Scientist: The target is a hydrolase from Gammaproteobacteria, possibly just one domain of it: MRYRLIAFDLDGTLLNRNKQILPESLTAIRQMQDMGCRIMLVTGRSHREAYAYYQTLALTEPMICCNGSYIYQPAQQQILHPLPLTHLQTEKNTGAGISA

The starting binder is an antibody Fv, numbered sequentially along each chain: VH: EVQLQESGPSLVKPSQTLSLTCSVTGDLVSLNRWSWIRKFPGNKLEYMGYIDSNGFPFYHPSLKSRISITRDTSKNQHYLQLSSVTTEDTATYYCANVGLKYWGEGTLVTVSA VL: DIVLTQSPATLSVTPGDSVSLSCRASQSVHQLLHWYQQKSHESPRLLIKYATQSVSGIPSRFSGSGSGTDFTLSINSVETEDFGMYFCQQSAQRLRTFGGGTKLEIK

Computed backbone of the complex, before any changes:
Amino acid sequence: MRYRLIAFDLDGTLLNRNKQILPESLTAIRQMQDMGCRIMLVTGRSHREAYAYYQTLALTEPMICCNGSYIYQPAQQQILHPLPLTHLQTEKNTGAGISA
Amino acid sequence: EVQLQESGPSLVKPSQTLSLTCSVTGDLVSLNRWSWIRKFPGNKLEYMGYIDSNGFPFYHPSLKSRISITRDTSKNQHYLQLSSVTTEDTATYYCANVGLKYWGEGTLVTVSA
Amino acid sequence: DIVLTQSPATLSVTPGDSVSLSCRASQSVHQLLHWYQQKSHESPRLLIKYATQSVSGIPSRFSGSGSGTDFTLSINSVETEDFGMYFCQQSAQRLRTFGGGTKLEIK
């Protein structure tokens, strides 16, 4: 079995129009977790807005919040910012990996 | 092929700490979630908890005050500790992956004065 | 906690009979319900995953059905090697739970 880190967009992929987790999304996520896949949320929401969904999905990875502006580690209740971009940049490109 | 093996004492006195080791081959402990389950006399199965790929545990709420699940990724092992045991903790203890497809052989632990 | 209630507690059959084992969940587990066999002195053996999916190496006489709260394990033409305990288990929550089991025994 290959082990993979898989990222999902919360609002665009996992929720219905009423902001509820789709049952098929829960089932698919659990199946991937049971096979050893690591699941990460990427969201435009803050960690406070996303946390209930994080719990329902039984996630353990950090969340990428506010469209990449920060990473939240719920187990440690810790916000991690990407390294500051110098000068006039206000958003870090985080697609290549996960920072601590 | 994933293989798991429990090891540890088969007899523990009341009030002591039960300590078990799960040795894993065919997979990396650091890359998966790993579970402990126990089977009581009378065929009742209880999921005790798991340790995730980041080293953070999840515990059965009724055990939370007495249980510790940890790992050593360099030895490819994960561990169960259950403190303040009573005779009601007598059971066969299994380690498994979180999907509960691969199980160890189980080890009977008897708690007796 | 999600409670899984298995019935009957004991099922006595003759080899060659076809049987059904029931598992009912106290709340929806969708399709995140799994079936295990455990014979004396052995570890649990996964028979059916995600309510209906076959598992490699398991005889085709085992099949699963259901979703939500009501699930069935069917054994078509029971063989002598099939006698033992059967458990359902849900993975809809982080706290996995098991049913109380059904003992399949020879009549």

How does it sit?

Colleague: All the structures and outcomes here are computed, not measured. VL lies against the target helix bearing Pro23, Leu26, Arg30 and Asp34. In VH, CDR-H1 meets target Tyr3 and Ala58, while CDR-H2 reaches target Arg38, Thr60, Glu61, Ala75 and Gln76. This is our first baseline.

Scientist: What does VL H30Y do in CDR-L1?

Colleague: Predicted binding is about the same, so the baseline stays. Histidine rests on target Pro23, and the larger tyrosine also reaches Leu26, without evident benefit.

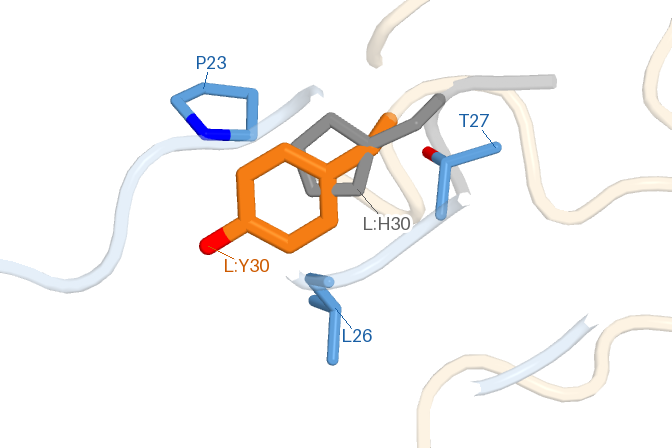
VL H30Y near target Pro23, Leu26 and Thr27, with the old side chain gray, the new one orange and the target blue. Only one of the repeated predictions is pictured each time, with dashes for its possible hydrogen bonds; only those that persist from model to model count as bonds in the text.

Scientist: And VL A92K, in CDR-L3?

Colleague: It ranks level and isn't kept. The hydrogen bond to target Arg30 uses the binder's backbone, so it survives. Elsewhere, VH Ser53 loses its hydrogen bond to target Arg38, and VL Arg96 its salt bridge to target Asp34.

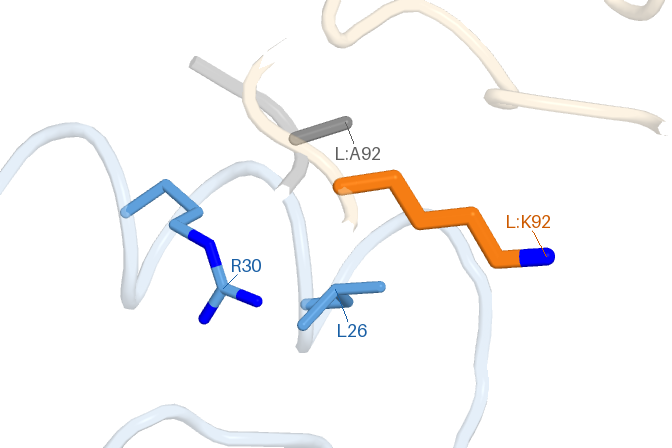
VL A92K beside target Leu26 and Arg30.

Scientist: What about VH N32R in CDR-H1?

Colleague: Computed binding hardly moves, and the baseline stands. Asparagine packs against target Tyr3 and hydrogen-bonds to it, whereas arginine only grazes Tyr3 and Gly36. That bond therefore seems dispensable.

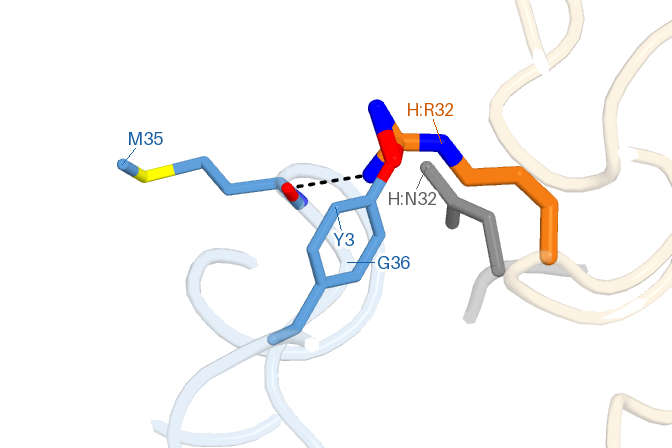
VH N32R near target Tyr3, Met35 and Gly36.

Scientist: Suppose we combine VH L31G, VH D52Y and VL Y50N?

Colleague: Predicted affinity is lower, so they are dropped. VH Tyr52 still meets target Thr60, but glycine gives up leucine's packing on target Tyr3. In CDR-L2, the shorter asparagine retains target Gln31 but loses the hydrogen bond to Asp34. CDR-H2 also loses its bonds to target Arg38 and Glu61. Any of these losses could contribute.

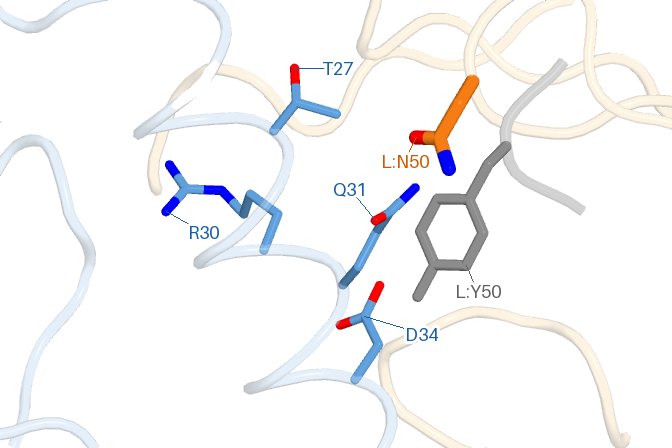
VL Y50N facing target Arg30, Gln31 and Asp34.

Scientist: How about VH V98Y, in CDR-H3, with VL H30Y and A92K?

Colleague: This design ranks higher and becomes the baseline. VH Tyr98 packs against target Gln33, which valine only brushed. VL Tyr30 adds target Leu26, and VL Lys92 keeps the backbone bond, though VH Asn54 lets go of target Glu61. Both VL substitutions were neutral alone, so the gain may come from Tyr98 or from the combination.

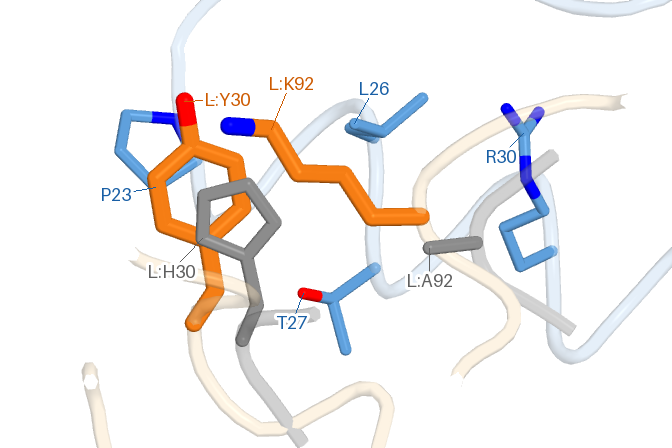
VL H30Y and A92K along target Pro23, Leu26, Thr27 and Arg30.

Scientist: What follows from VH N32I with VL R94F?

Colleague: Predicted affinity is essentially unchanged, and neither is kept. Isoleucine packs against target Tyr3 and Gly36 without asparagine's hydrogen bond. In CDR-L3, phenylalanine only skims target Ala58, where arginine sat closely. VH Asp27 gains a salt bridge to target Arg2, so gains and losses may cancel.

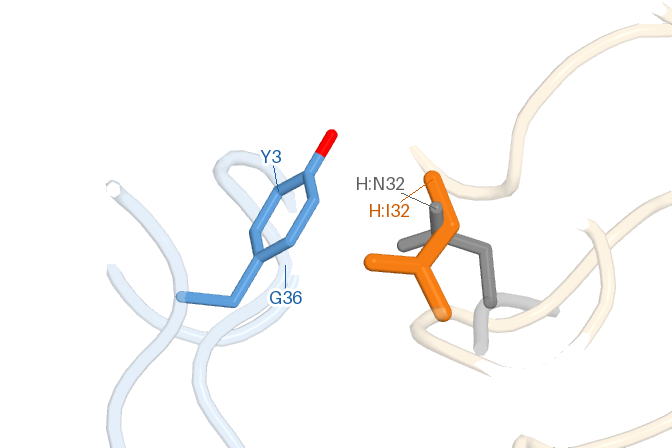
VH N32I beside target Tyr3 and Gly36.

Scientist: And VH N54L with VL Q53S and S91D?

Colleague: Computed binding goes down sharply, so the baseline holds. In CDR-H2, leucine cannot reproduce asparagine's hydrogen bonds to target Arg38 and the Thr60 backbone. VL Ser53 loses a faint contact with target Gln31. VL Asp91 keeps its backbone bond to target Arg30 but brings negative charge near target Asp34, whose salt bridge shifts from VL Arg96 to VL Lys49. Lost bonds and repulsion are both plausible causes.

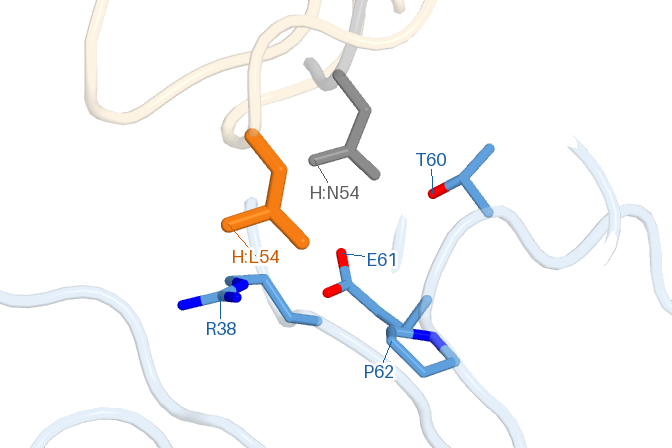
VH N54L among target Arg38, Thr60 and Glu61.

Scientist: What does VL K92D do alone?

Colleague: It is expected to hurt greatly, so lysine stays. The backbone bond to target Arg30 persists, while VH Tyr98 loses its packing on target Gln33. These contacts don't readily explain so large a drop, especially as an acid near arginine might look attractive.

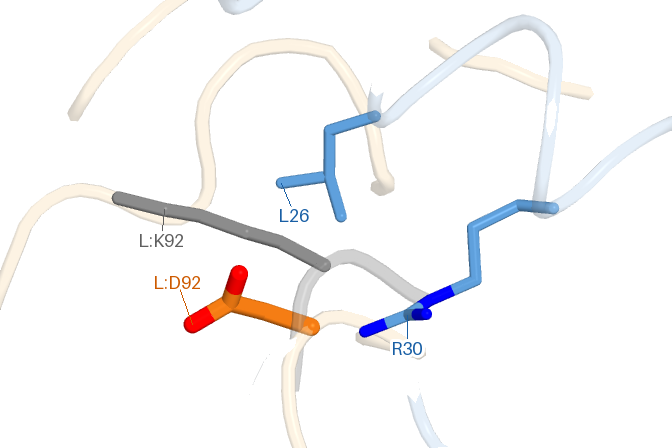
VL K92D near target Leu26 and Arg30.

Scientist: And VH F58Y, in CDR-H2?

Colleague: Predicted binding is stronger, and tyrosine joins the baseline. Phenylalanine had no lasting contact, while tyrosine lightly touches target Leu59 and Thr60. Its hydroxyl may suit the polar groups of that loop. The effect could also be indirect, since VL Lys92 now packs against target Leu26.

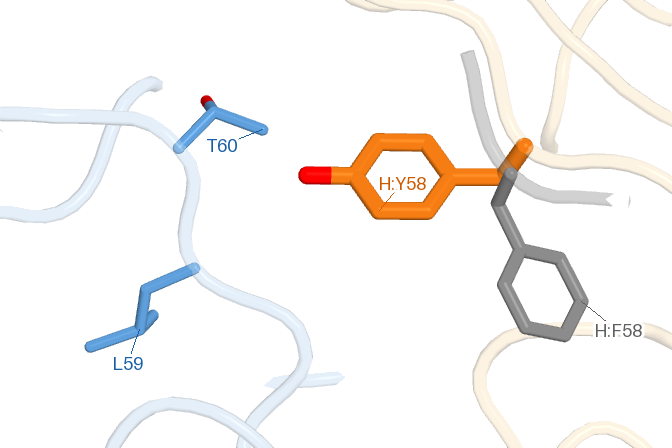
VH F58Y beside target Leu59 and Thr60.

Scientist: What happens with VH R33Q and VL Y30L?

Colleague: Computed binding goes up, and both carry forward. In CDR-H1, glutamine gives up arginine's bond to the target Ala58 backbone and just brushes Thr60. Leucine covers target Pro23 and Leu26 as tyrosine did. Meanwhile VH Ser53 gains packing on target Arg38, and VH Asn54 gains bonds to target Arg38 and Glu61. CDR-H2 may be seated better, but neither substitution can be credited alone.

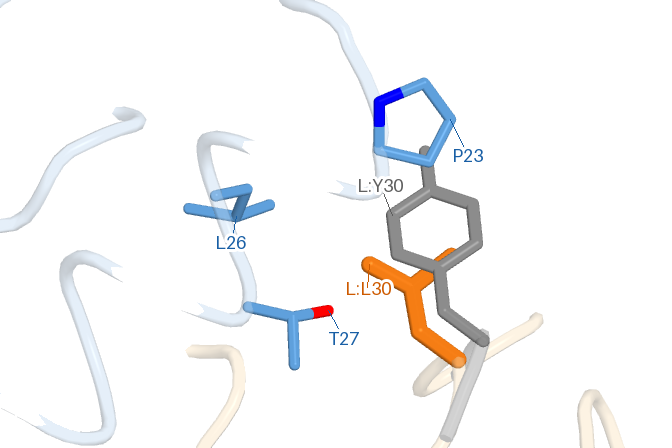
VL Y30L near target Pro23, Leu26 and Thr27.

Scientist: How does VH N54E with VL R94M fare?

Colleague: It ranks far lower and is discarded. In the baseline, VH Asn54 bonds to target Arg38 and Glu61, and VL Arg94 to target Gln55 and the Leu59 backbone. The new design cannot be placed reliably, so its contacts are unknown. Glutamate might repel target Glu61, and methionine lacks arginine's hydrogen-bond donors.

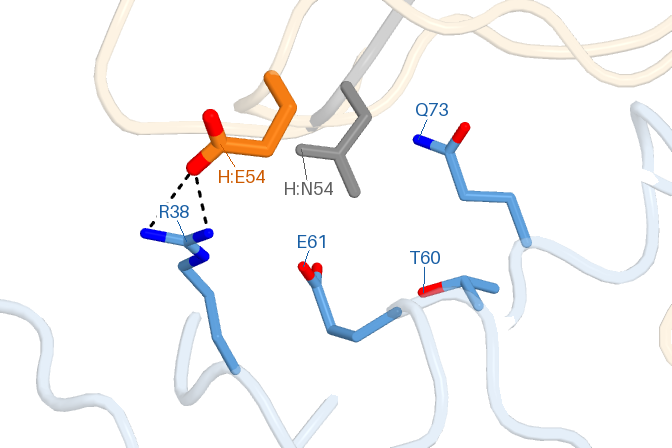
VH N54E with target Arg38, Thr60, Glu61 and Gln73.

Scientist: What if we restore starting residues through VH Q33R, VH Y58F and VL L30H?

Colleague: Predicted binding is much weaker, so we keep the baseline. VH Arg33 recovers its bond to the target Ala58 backbone, but VH Phe58 leaves target Thr60 and VL His30 misses target Leu26. VL Arg94 also loses its hydrogen bonds. This supports the replaced residues as a group.

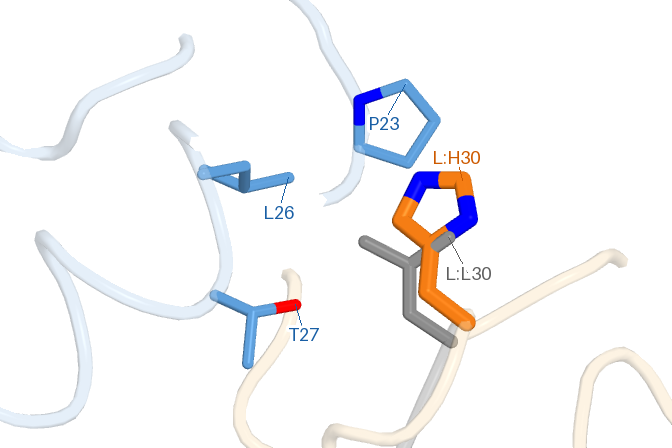
VL L30H beside target Pro23, Leu26 and Thr27.

Scientist: And VL L30I?

Colleague: The ranking is about the same, and leucine remains. Isoleucine, branched nearer the backbone, holds target Pro23 but not Leu26. Reaching Leu26 from here again seems to matter little by itself.

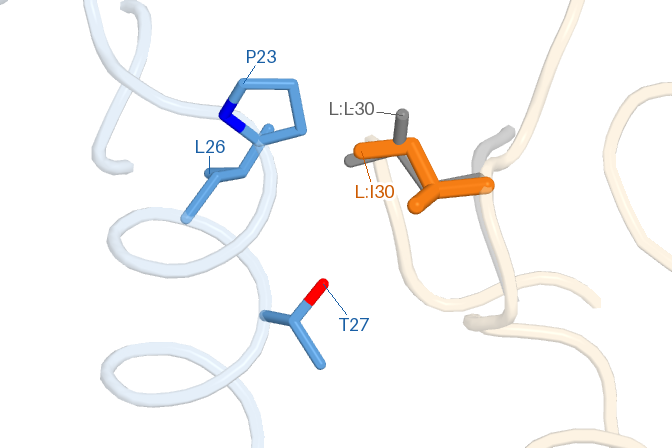
VL L30I near target Pro23, Leu26 and Thr27.

Scientist: What about VH N54V with VH G99K?

Colleague: Predicted affinity is far lower, so neither is adopted. No dependable binding arrangement emerges. Valine's side chain cannot make asparagine's bonds to target Arg38 and Glu61, and lysine may crowd CDR-H3 where glycine just touched target Asp34. Either could be responsible.

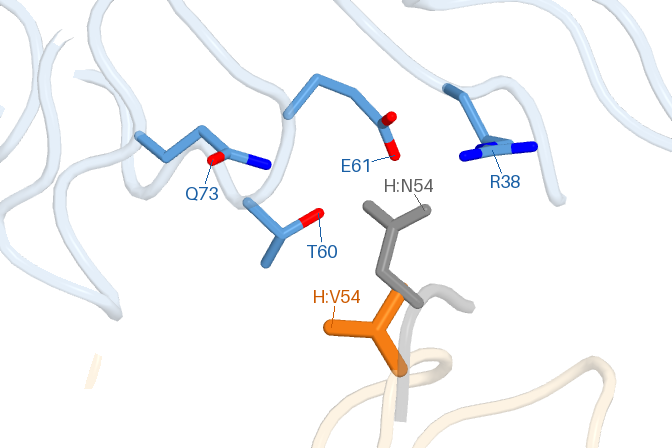
VH N54V with target Arg38, Thr60, Glu61 and Gln73.

Scientist: And VH Y58Q with VL Q93E?

Colleague: The pair is expected to hurt and is left out. VH Gln58 loses the ring's packing on target Thr60, while VL position 93 only grazes target Arg30 either way. The missing ring is the likelier cause, though it isn't isolated.

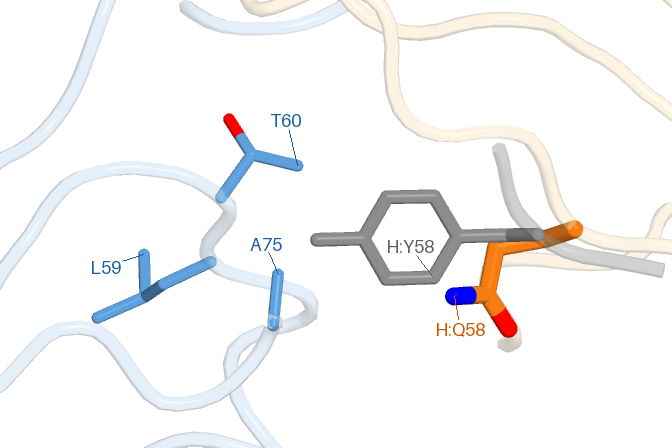
VH Y58Q near target Leu59, Thr60 and Ala75.

Scientist: What does VH Y98V do?

Colleague: Computed binding holds steady, and tyrosine stays. Both residues only skim target Gln33 and Asp34, with tyrosine also brushing Ala58. Whatever the ring contributed earlier, it appears unnecessary in this baseline.

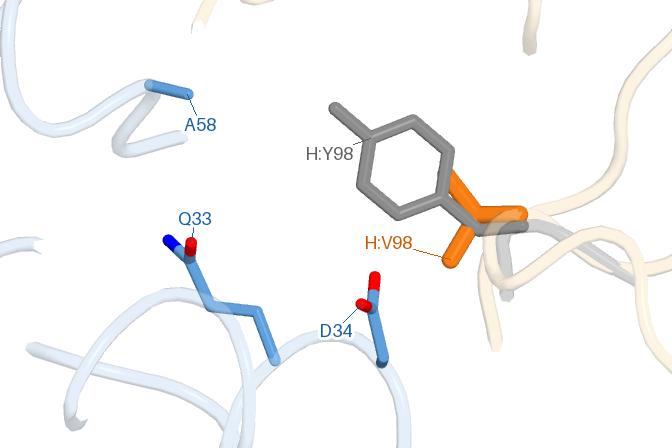
VH Y98V beside target Gln33, Asp34 and Ala58.

Scientist: Which design comes out best overall?

Colleague: The one carrying VH R33Q, F58Y and V98Y with VL H30L and A92K. Its predicted binding is far stronger than the starting design's, and its interface is modelled with confidence: VH: EVQLQESGPSLVKPSQTLSLTCSVTGDLVSLNQWSWIRKFPGNKLEYMGYIDSNGFPYYHPSLKSRISITRDTSKNQHYLQLSSVTTEDTATYYCANYGLKYWGEGTLVTVSA VL: DIVLTQSPATLSVTPGDSVSLSCRASQSVLQLLHWYQQKSHESPRLLIKYATQSVSGIPSRFSGSGSGTDFTLSINSVETEDFGMYFCQQSKQRLRTFGGGTKLEIK

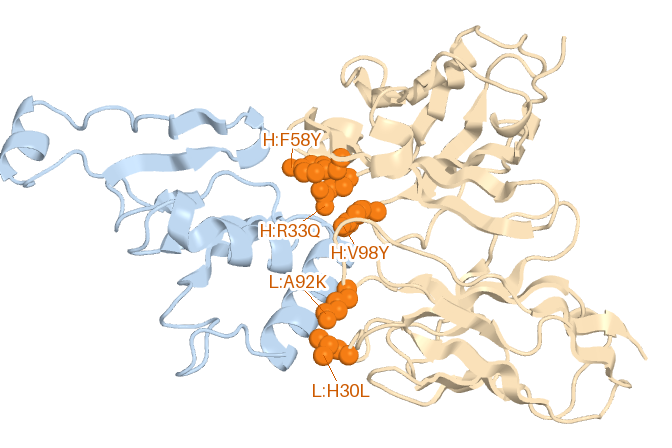
The final complex, with the target pale blue, the binder pale orange and side chains that differ from the start as orange spheres.

Scientist: So what does this target want from a binder?

Colleague: In VH, the predictions favor a small, neutral amide at position 54, bonding to the oppositely charged target Arg38 and Glu61. Nearby, VH Tyr58 rests on target Thr60, and VH Phe56 on target Gln73, Ala75 and Gln76, while VH Leu31 covers target Tyr3.

In VL, they favor leucine or isoleucine at position 30 against target Pro23, and backbone bonds from positions 91 and 92 to target Arg30. VL Tyr50 and Arg96 offer a hydroxyl and a positive charge to target Asp34, and VL Arg94 bonds to target Gln55 and the Leu59 backbone.

VH positions 32 and 98 look tolerant. The predictions argue most directly against aspartate at VL 92. On evidence from combined substitutions, they also discourage aspartate at VL 91, shrinking VH Leu31 or VL Tyr50, removing the ring at VH 58, and replacing VH Asn54 with a hydrophobic or acidic residue.